# Mutating a minibinder against a Micrococcales helix-turn-helix protein

The target, a helix-turn-helix domain-containing protein from Micrococcales: MADTTPNRSLLRAAQILDAVEDVSRTVSEISRITGISVSATHRLASDLLELGFLRRTPDGEFYLGRRFNRSTAGEIARPFLETCRDATGETTQLWVRQGNFRVCVTSADSQHELRATLPELARLELPTGSAGELLSGTPAALLSLGQHGWVESVSVRTPGLASVSAPVRVDGKLLGAVCIAVPIARLDTGPGEEFGQAAIDCAKAIGAALGGD

The starting binder, 70 residues long: SEIKSVMGASKEELEEIEKNLKKLNKELDKANSLADIAEILKKFREFRKYPKLWFLIIVHAMMKLRKKQQ

A model of the two together, with the target as the first chain:
């Protein structure tokens, strides 16, 4: 799947998604609208269904899946957060600012039983934690960003937990923060030294994916 | 910038999209890190005018990267 004619498959998949933008449709209807063969449409639609880009009605019609009903930034960020979580072993999150709060838009939780975790869409007051300091633009956060590119926090909000955050920027504008949250018991030196570059790399990739506005 | 649908694209636009997707996929074959992905996404940022295609590109890119890092 991943290594087959990806140029044509990607374009055809996009055509299928556009064909069901406003209304559910059968494979035959999608095939007619897009000009893609019925067999190719069926295969691509099945792949899109498995990936969460499409869903089906009880009557067998396709419509846009949950990836399009959730926060666009969160869903774009998710594959990057999962990659960072897999590489580090630790919970990796995207936070955005809403007024005097930060909201966890998406979390890729660590697979360790002892792990940092939060309720989905948790709201925490600014300037708490590394992400809160970063999103608030506190003097300490600005200094740390200039020196390291990341902001860290150890046991300030939750005893036994530490974090490091890096900014997600588009065209110089701060859109959010990637946060890697880790139990102190798994740290040797500190969250910044151990995970800061991973947070930076993830944040830059998300920024590149979100940019253009 | 104007948001577009590939359904409304002309034959010439579709050919240009396909040509640039070939270039993008060649770059993705060489990518080994999130930093590499970031540079590629910046280079091909014109695809963001097609939001569904862009989202598919991101998922595709990350699946390829993940396969290499196993």
């Amino acid at each position: 799947m991943a290594d087959t004619t990806p140029n044509r498959s990607l374009l055809r998949a996009a055509q299928i998604l556009d064909a069901v933008e406003d209304v559910s449709r059968t494979v035959s209807e999608i095939s007619r609208i897009t000009g893609i063969s019925v067999s190719a449409t069926h295969r691509l639609a099945s792949d899109l269904l498995e990936l969460g880009f499409l869903r089906r009605t009880p009557d067998g019609e396709f419509y846009l899946g949950r990836r399009f009903n959730r926060s666009t930034a969160g869903e774009i960020a998710r594959p990057f957060l999962e990659t960072c979580r897999d590489a580090t072993g630790e919970t990796t999150q995207l936070w955005v600012r809403q007024g005097n709060f930060r909201v966890c838009v998406t979390s890729a939780d660590s697979q360790h039983e002892l792990r940092a975790t939060l309720p989905e869409l948790a709201r925490l007051e600014l300037p708490t934690g590394s992400a809160g300091e970063l999103l608030s633009g506190t003097p300490a956060a600005l200094l740390s960003l200039g020196q390291h590119g990341w902001v860290e926090s150890v046991s300030v909000r939750t005893p036994g937990l530490a974090s490091v955050s890096a900014p997600v920027r588009v065209d110089g504008k701060l859109l959010g923060a990637v946060c890697i949250a880790v139990p102190i018991a798994r740290l040797d030196t500190g969250p910044g030294e151990e995970f800061g570059q991973a947070a930076i790399d993830c944040a830059k990739a998300i920024g590149a994916a979100l940019g253009g506005d | 910038s104007e948001i577009k649908s590939v359904m409304g694209a002309s034959k010439e636009e579709l050919e240009e999209i396909e040509k640039n997707l070939k270039k993008l996929n060649k770059e993705l074959d060489k990518a080994n890190s999130l930093a590499d992905i970031a540079e590629i996404l910046k280079k091909f940022r014109e695809f963001r005018k097609y939001p569904k295609l862009w989202f598919l590109i991101i998922v595709h890119a990350m699946m390829k990267l993940r396969k290499k890092q196993q």

The site was mostly helical. The binder's opening loop and first helix lay along the target's N-terminal helix, from Pro6 to Ala19. Its second helix met the target's Phe80 and the C-terminal stretch around Ala205 and Ala209, while its third bridged the two regions.

All structures and outcomes here are a model's predictions, so any effect on binding is an informed guess rather than a measurement. Each candidate added one mutation to the current lead, initially the starting binder.

## The second and third helices

Alanine in place of Met62, in the third helix, scored far above the starting binder. Methionine had rested against the target's Pro79, Phe80 and Thr83, and alanine gave up only Thr83. Meanwhile, binder Leu34 gained the target's Phe80 and Cys84, and binder Ala35 reached its Asp201. Removing bulk probably let the second helix settle closer. This candidate became the current lead.

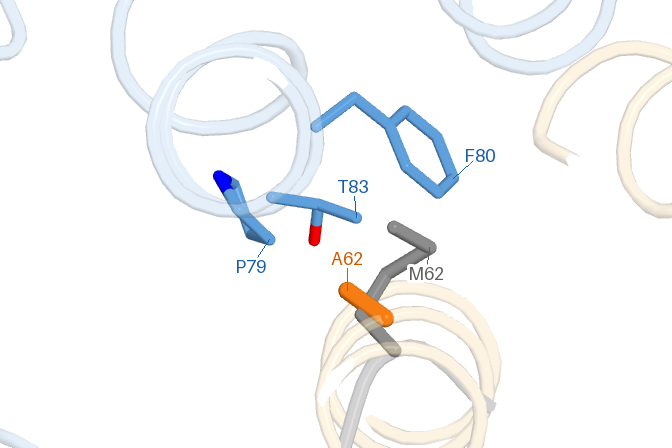
Alanine (orange) in place of binder Met62 (gray), with the target's Pro79, Phe80 and Thr83 in blue. Each close-up shows one of several predicted models, with close polar atoms joined by dashes; some don't hold up in repeat predictions, and the text doesn't count them.

Glycine in place of Ala35, in the second helix, scored level with the current lead and was not kept. Without the methyl group, the contact with target Asp201 nearly vanished, which suggests that it contributed little.

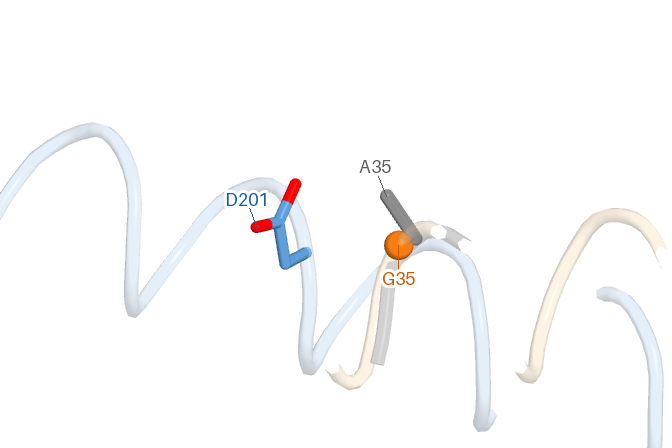
Glycine in place of binder Ala35, beside target Asp201.

With glutamate in place of Met63, the candidate scored above the current lead and replaced it. This third-helix methionine had only grazed the target's Met1 and Leu51. Glutamate made no lasting target contact, and binder Phe55 lost touch with target Ile76. The contacts do not explain the gain, although a charged residue may suit a largely exposed position.

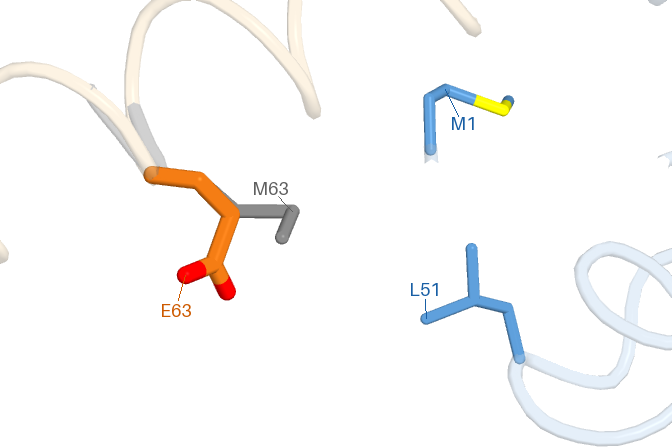
Glutamate in place of binder Met63, with the target's Met1 and Leu51.

Isoleucine in place of Leu53, also in the third helix, scored below the current lead, now carrying Ala62 and Glu63. Leucine had covered the target's Leu10 and Ala14, but isoleucine reached only Ala14. The two are equal in size, so branching closer to the backbone was the likely problem.

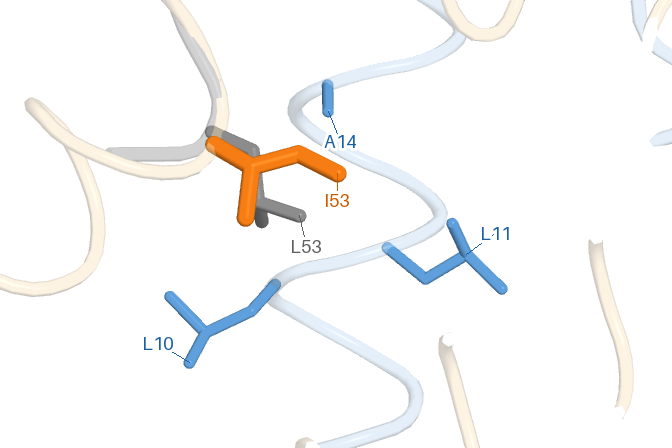
Isoleucine in place of binder Leu53, near the target's Leu10, Leu11 and Ala14.

Putting methionine in place of Arg48, in the second helix, gave a score below the current lead. Arginine had hydrogen-bonded to the backbone of the target's Ala208 and Gly211, where a helix end offers carbonyl oxygens to a donor. Methionine still touched Gly211 but could not supply those bonds, a plausible cause of the drop. Contacts in the binder's opening loop also rearranged.

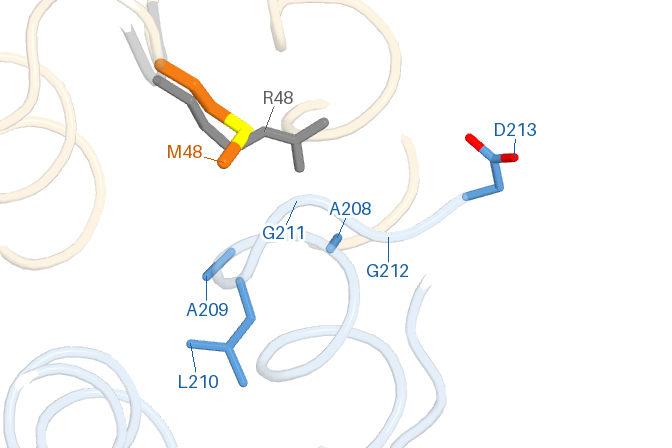
Methionine in place of binder Arg48, beside the target's Ala208 to Asp213.

## Along the target's N-terminal helix

Aspartate in place of Ser5, in the opening loop, scored about the same as the current lead, which stayed in place. Serine's hydrogen bond to target Asp18 gave way to a negative charge near both Asp18 and Glu21. A new bond from the backbone of binder Met7 to Asp18 may have offset the expected repulsion.

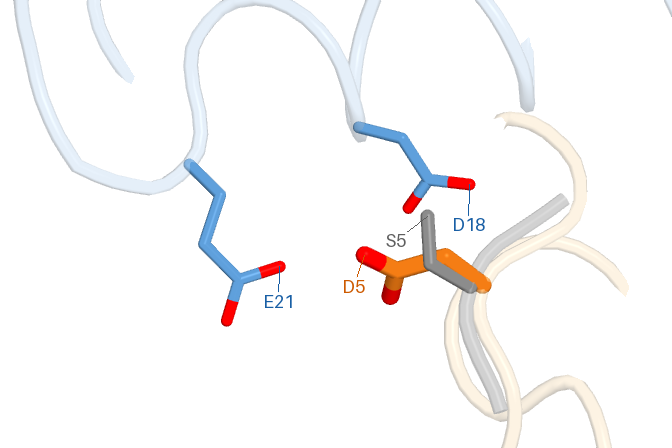
Aspartate in place of binder Ser5, near the target's Asp18 and Glu21.

Glutamate in place of Leu21, in the first helix, also tied with the current lead and was set aside. Leucine had lain against the target's Asn7, Leu10 and Leu11. Glutamate kept touching Leu10 and hydrogen-bonded to the backbone of both leucines, while binder Ile17 and Glu18 moved onto Leu11. Polar bonds apparently made up for lost packing, since the start of a helix has free amide groups that suit a carboxylate.

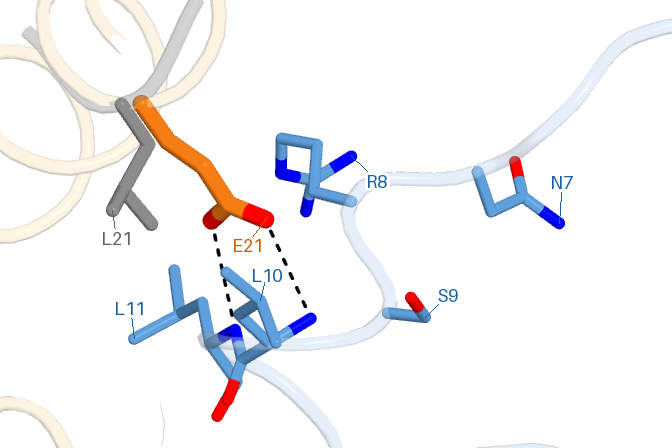
Glutamate in place of binder Leu21, along the target's Asn7 to Leu11.

Asparagine in place of Val6 left the score essentially unchanged and was not adopted. Valine had touched target Gln15 and bonded through its backbone to Asp18, whereas asparagine only brushed the surface. Binder Ser5 lost its bond to Asp18 too, so the loop's precise hold seemed to matter little.

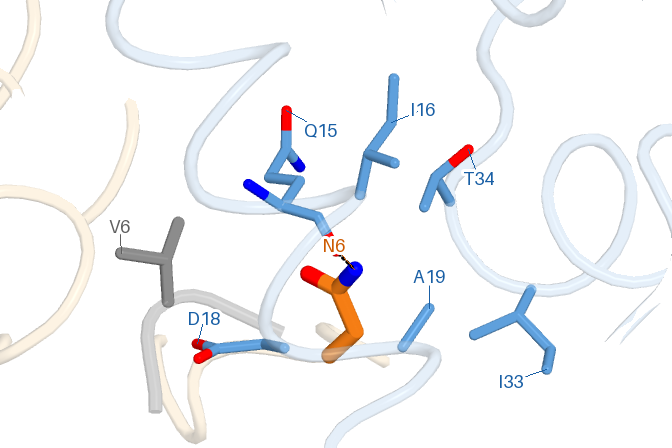
Asparagine in place of binder Val6, with the old binder overlaid on the new pose near the target's Gln15, Asp18 and Thr34.

## Around the target's Phe80 and C-terminal helix

A candidate with tyrosine in place of Trp54 scored below the current lead. Both third-helix residues pressed against target Ala209 and hydrogen-bonded to its backbone. The contacts leave the loss unexplained, though tryptophan's broader ring may fill the space better.

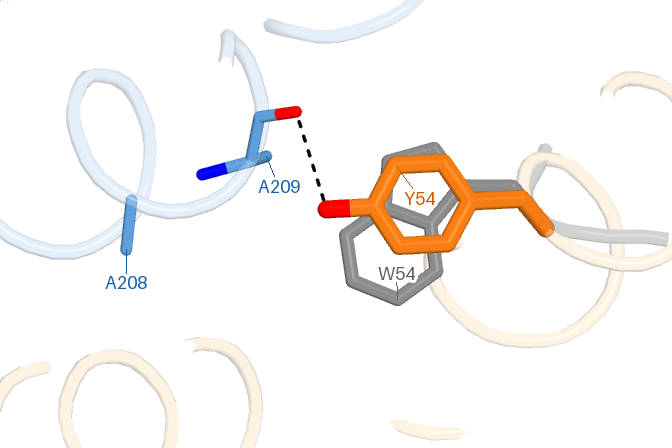
Tyrosine in place of binder Trp54, beside the target's Ala208 and Ala209.

Glutamine in place of Leu34 scored far below the current lead. From the second helix, leucine had nestled among the target's Phe80, Thr83, Cys84, Asp201, Cys202 and Ala205. Glutamine bonded to the backbone of Phe80 but lost Cys84 and Ala205, and binder Leu41 and Ile58 lost packing as well. The new bond probably could not repay the cost of burying an amide in this mostly nonpolar pocket.

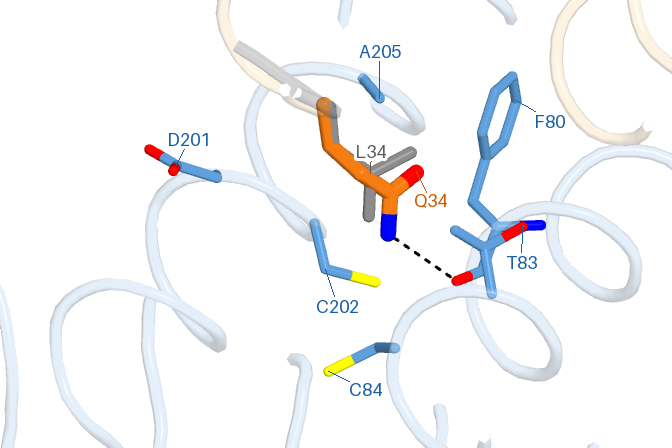
Glutamine in place of binder Leu34, among the target's Phe80, Thr83, Cys84, Asp201, Cys202 and Ala205.

With alanine in place of Leu65, in the third helix, the score fell below the current lead's. Leucine had leaned on target Thr83, which alanine hardly reached. Despite new contacts elsewhere, binder Leu34 lost target Cys84 and binder Ile58 lost target Pro79. Leu65 may therefore have supported the surrounding packing.

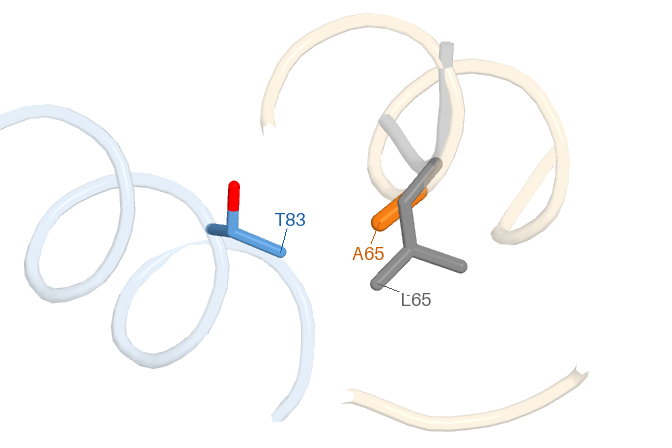
Alanine in place of binder Leu65, next to target Thr83.

Glutamine in place of Leu41, in the second helix, came in far below the current lead. It kept leucine's contacts with the target's Phe80, Ala208 and Ala209 and added a bond to the backbone of Ala205, while the distant salt bridge from binder Glu18 to target Arg8 disappeared. Touching the same residues was evidently not enough, probably because a polar group is costly to bury against a phenyl ring and methyl groups.

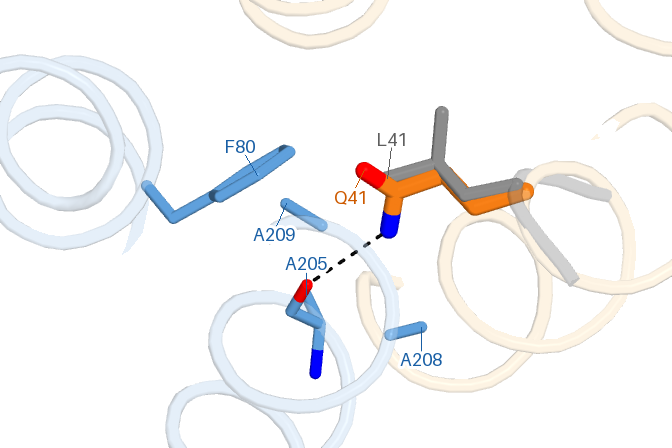
Glutamine in place of binder Leu41, facing the target's Phe80, Ala205, Ala208 and Ala209.

Histidine in place of Arg66, late in the third helix, scored below the current lead. Arginine had touched target Thr83 and formed salt bridges with Glu82 and Asp86, despite the nearby positive charge of Arg85. Shorter and mostly neutral, histidine only skimmed Asp86. This acidic patch appeared to favor both reach and charge.

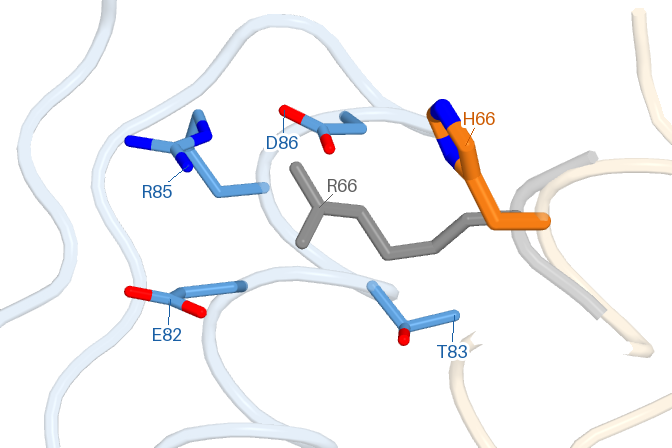
Histidine in place of binder Arg66, with the target's Glu82, Thr83, Arg85 and Asp86.

## Across the two regions of the site

Histidine in place of Lys52, early in the third helix, scored on a par with the current lead and was not carried forward. It preserved lysine's packing against the target's Leu17, Leu64 and Phe68, and exchanged the salt bridges to Asp18 and Glu21 for hydrogen bonds. A full charge seemed dispensable while those partners stayed engaged.

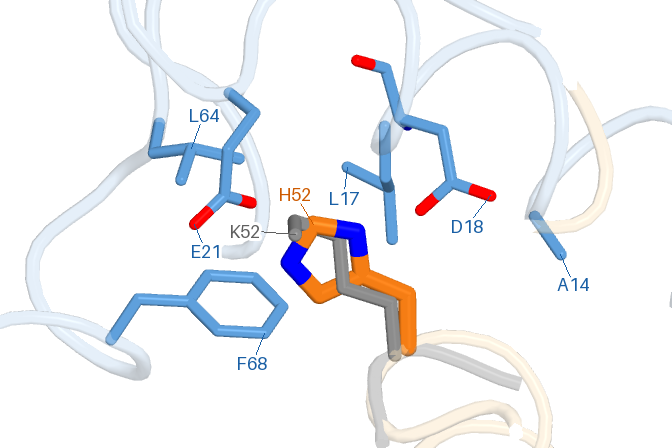
Histidine in place of binder Lys52, among the target's Leu17, Asp18, Glu21, Leu64 and Phe68.

Methionine in place of Leu41 scored below the current lead. It held the target's Ala208 and Ala209 but lost Phe80. Since the drop was smaller than with glutamine, this position likely needs nonpolar chemistry first and leucine's branched shape second.

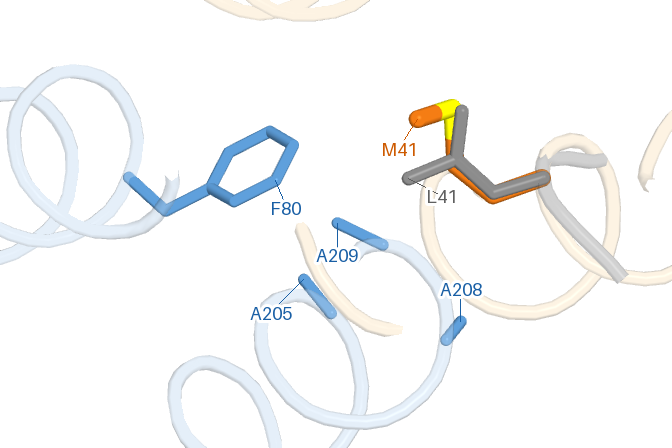
Methionine in place of binder Leu41, with the target's Phe80, Ala205, Ala208 and Ala209.

Tyrosine in place of Ile58, in the third helix, sent the score far below the current lead's. Isoleucine had fitted against the target's Pro79, Phe80 and Ala209, and tyrosine traded Pro79 for Ile76. Binder Leu34 and Ile37 both lost target Phe80, suggesting that the large ring pushed the second helix away.

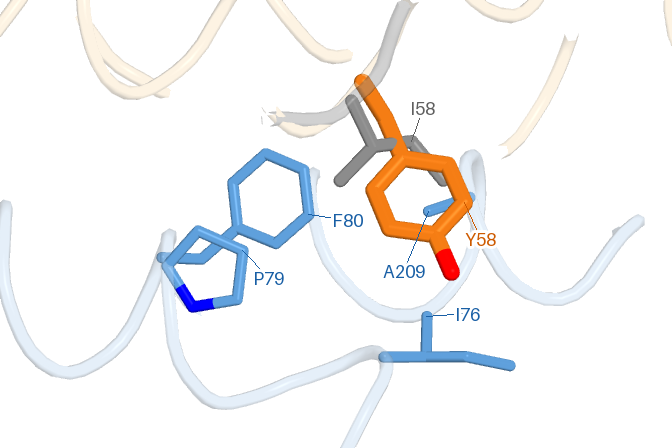
Tyrosine in place of binder Ile58, near the target's Ile76, Pro79, Phe80 and Ala209.

Glutamine in place of Glu18, in the binder's first helix, scored much the same as the current lead and was not kept. The salt bridge to target Arg8 gave way to contact with Leu11, and binder Phe55 regained target Ile76. The bridge apparently added little, or was easily compensated.

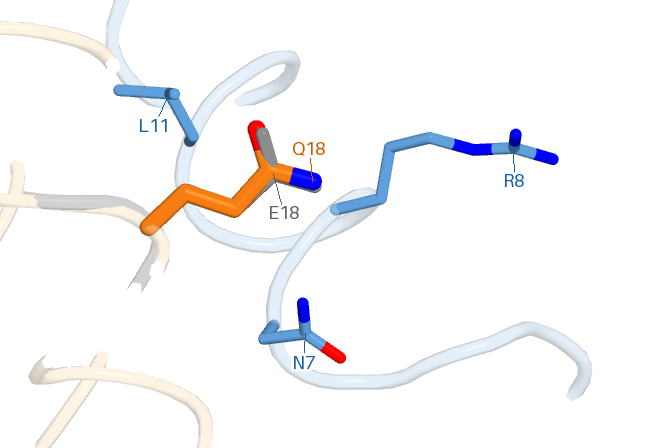
Glutamine in place of binder Glu18, near the target's Asn7, Arg8 and Leu11.

## What this target wants

The best design carried alanine in place of Met62 and glutamate in place of Met63. It scored far above the starting binder, with a confidently predicted interface.

Its sequence: SEIKSVMGASKEELEEIEKNLKKLNKELDKANSLADIAEILKKFREFRKYPKLWFLIIVHAAEKLRKKQQ

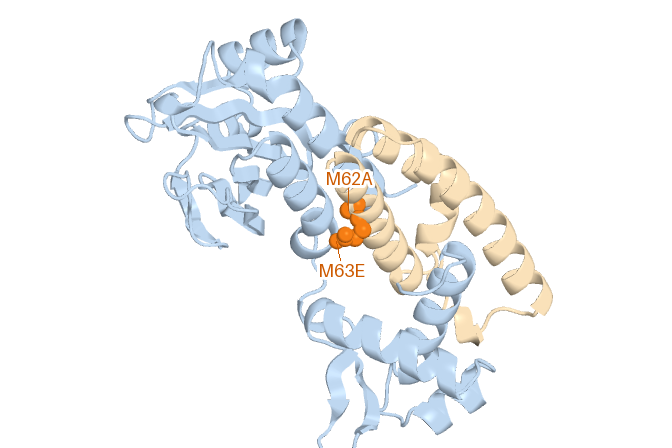
The final complex, with the target in pale blue, the binder in pale orange and the side chains of binder Ala62 and Glu63 as orange spheres.

The predictions favor close nonpolar packing around the target's Phe80. On the binder, that means leucine at 34 and 41, a compact side chain such as isoleucine at 58, a small one at 62 and a supporting leucine at 65. Glutamine at 34 or 41 and tyrosine at 58 brought the largest predicted losses, so buried polar groups and extra bulk are best avoided here.

Around that center, the predictions favor binder Leu53 against the target's Leu10 and Ala14, Trp54 against Ala209, and a long donor such as Arg48 for the backbone of Ala208 and Gly211. They also prefer binder Arg66 opposite the target's Glu82 and Asp86, and glutamate over methionine at 63. Binder positions 5, 6, 18, 21, 35 and 52 each tolerated the one substitution tried, making them the likeliest places to vary without weakening predicted binding.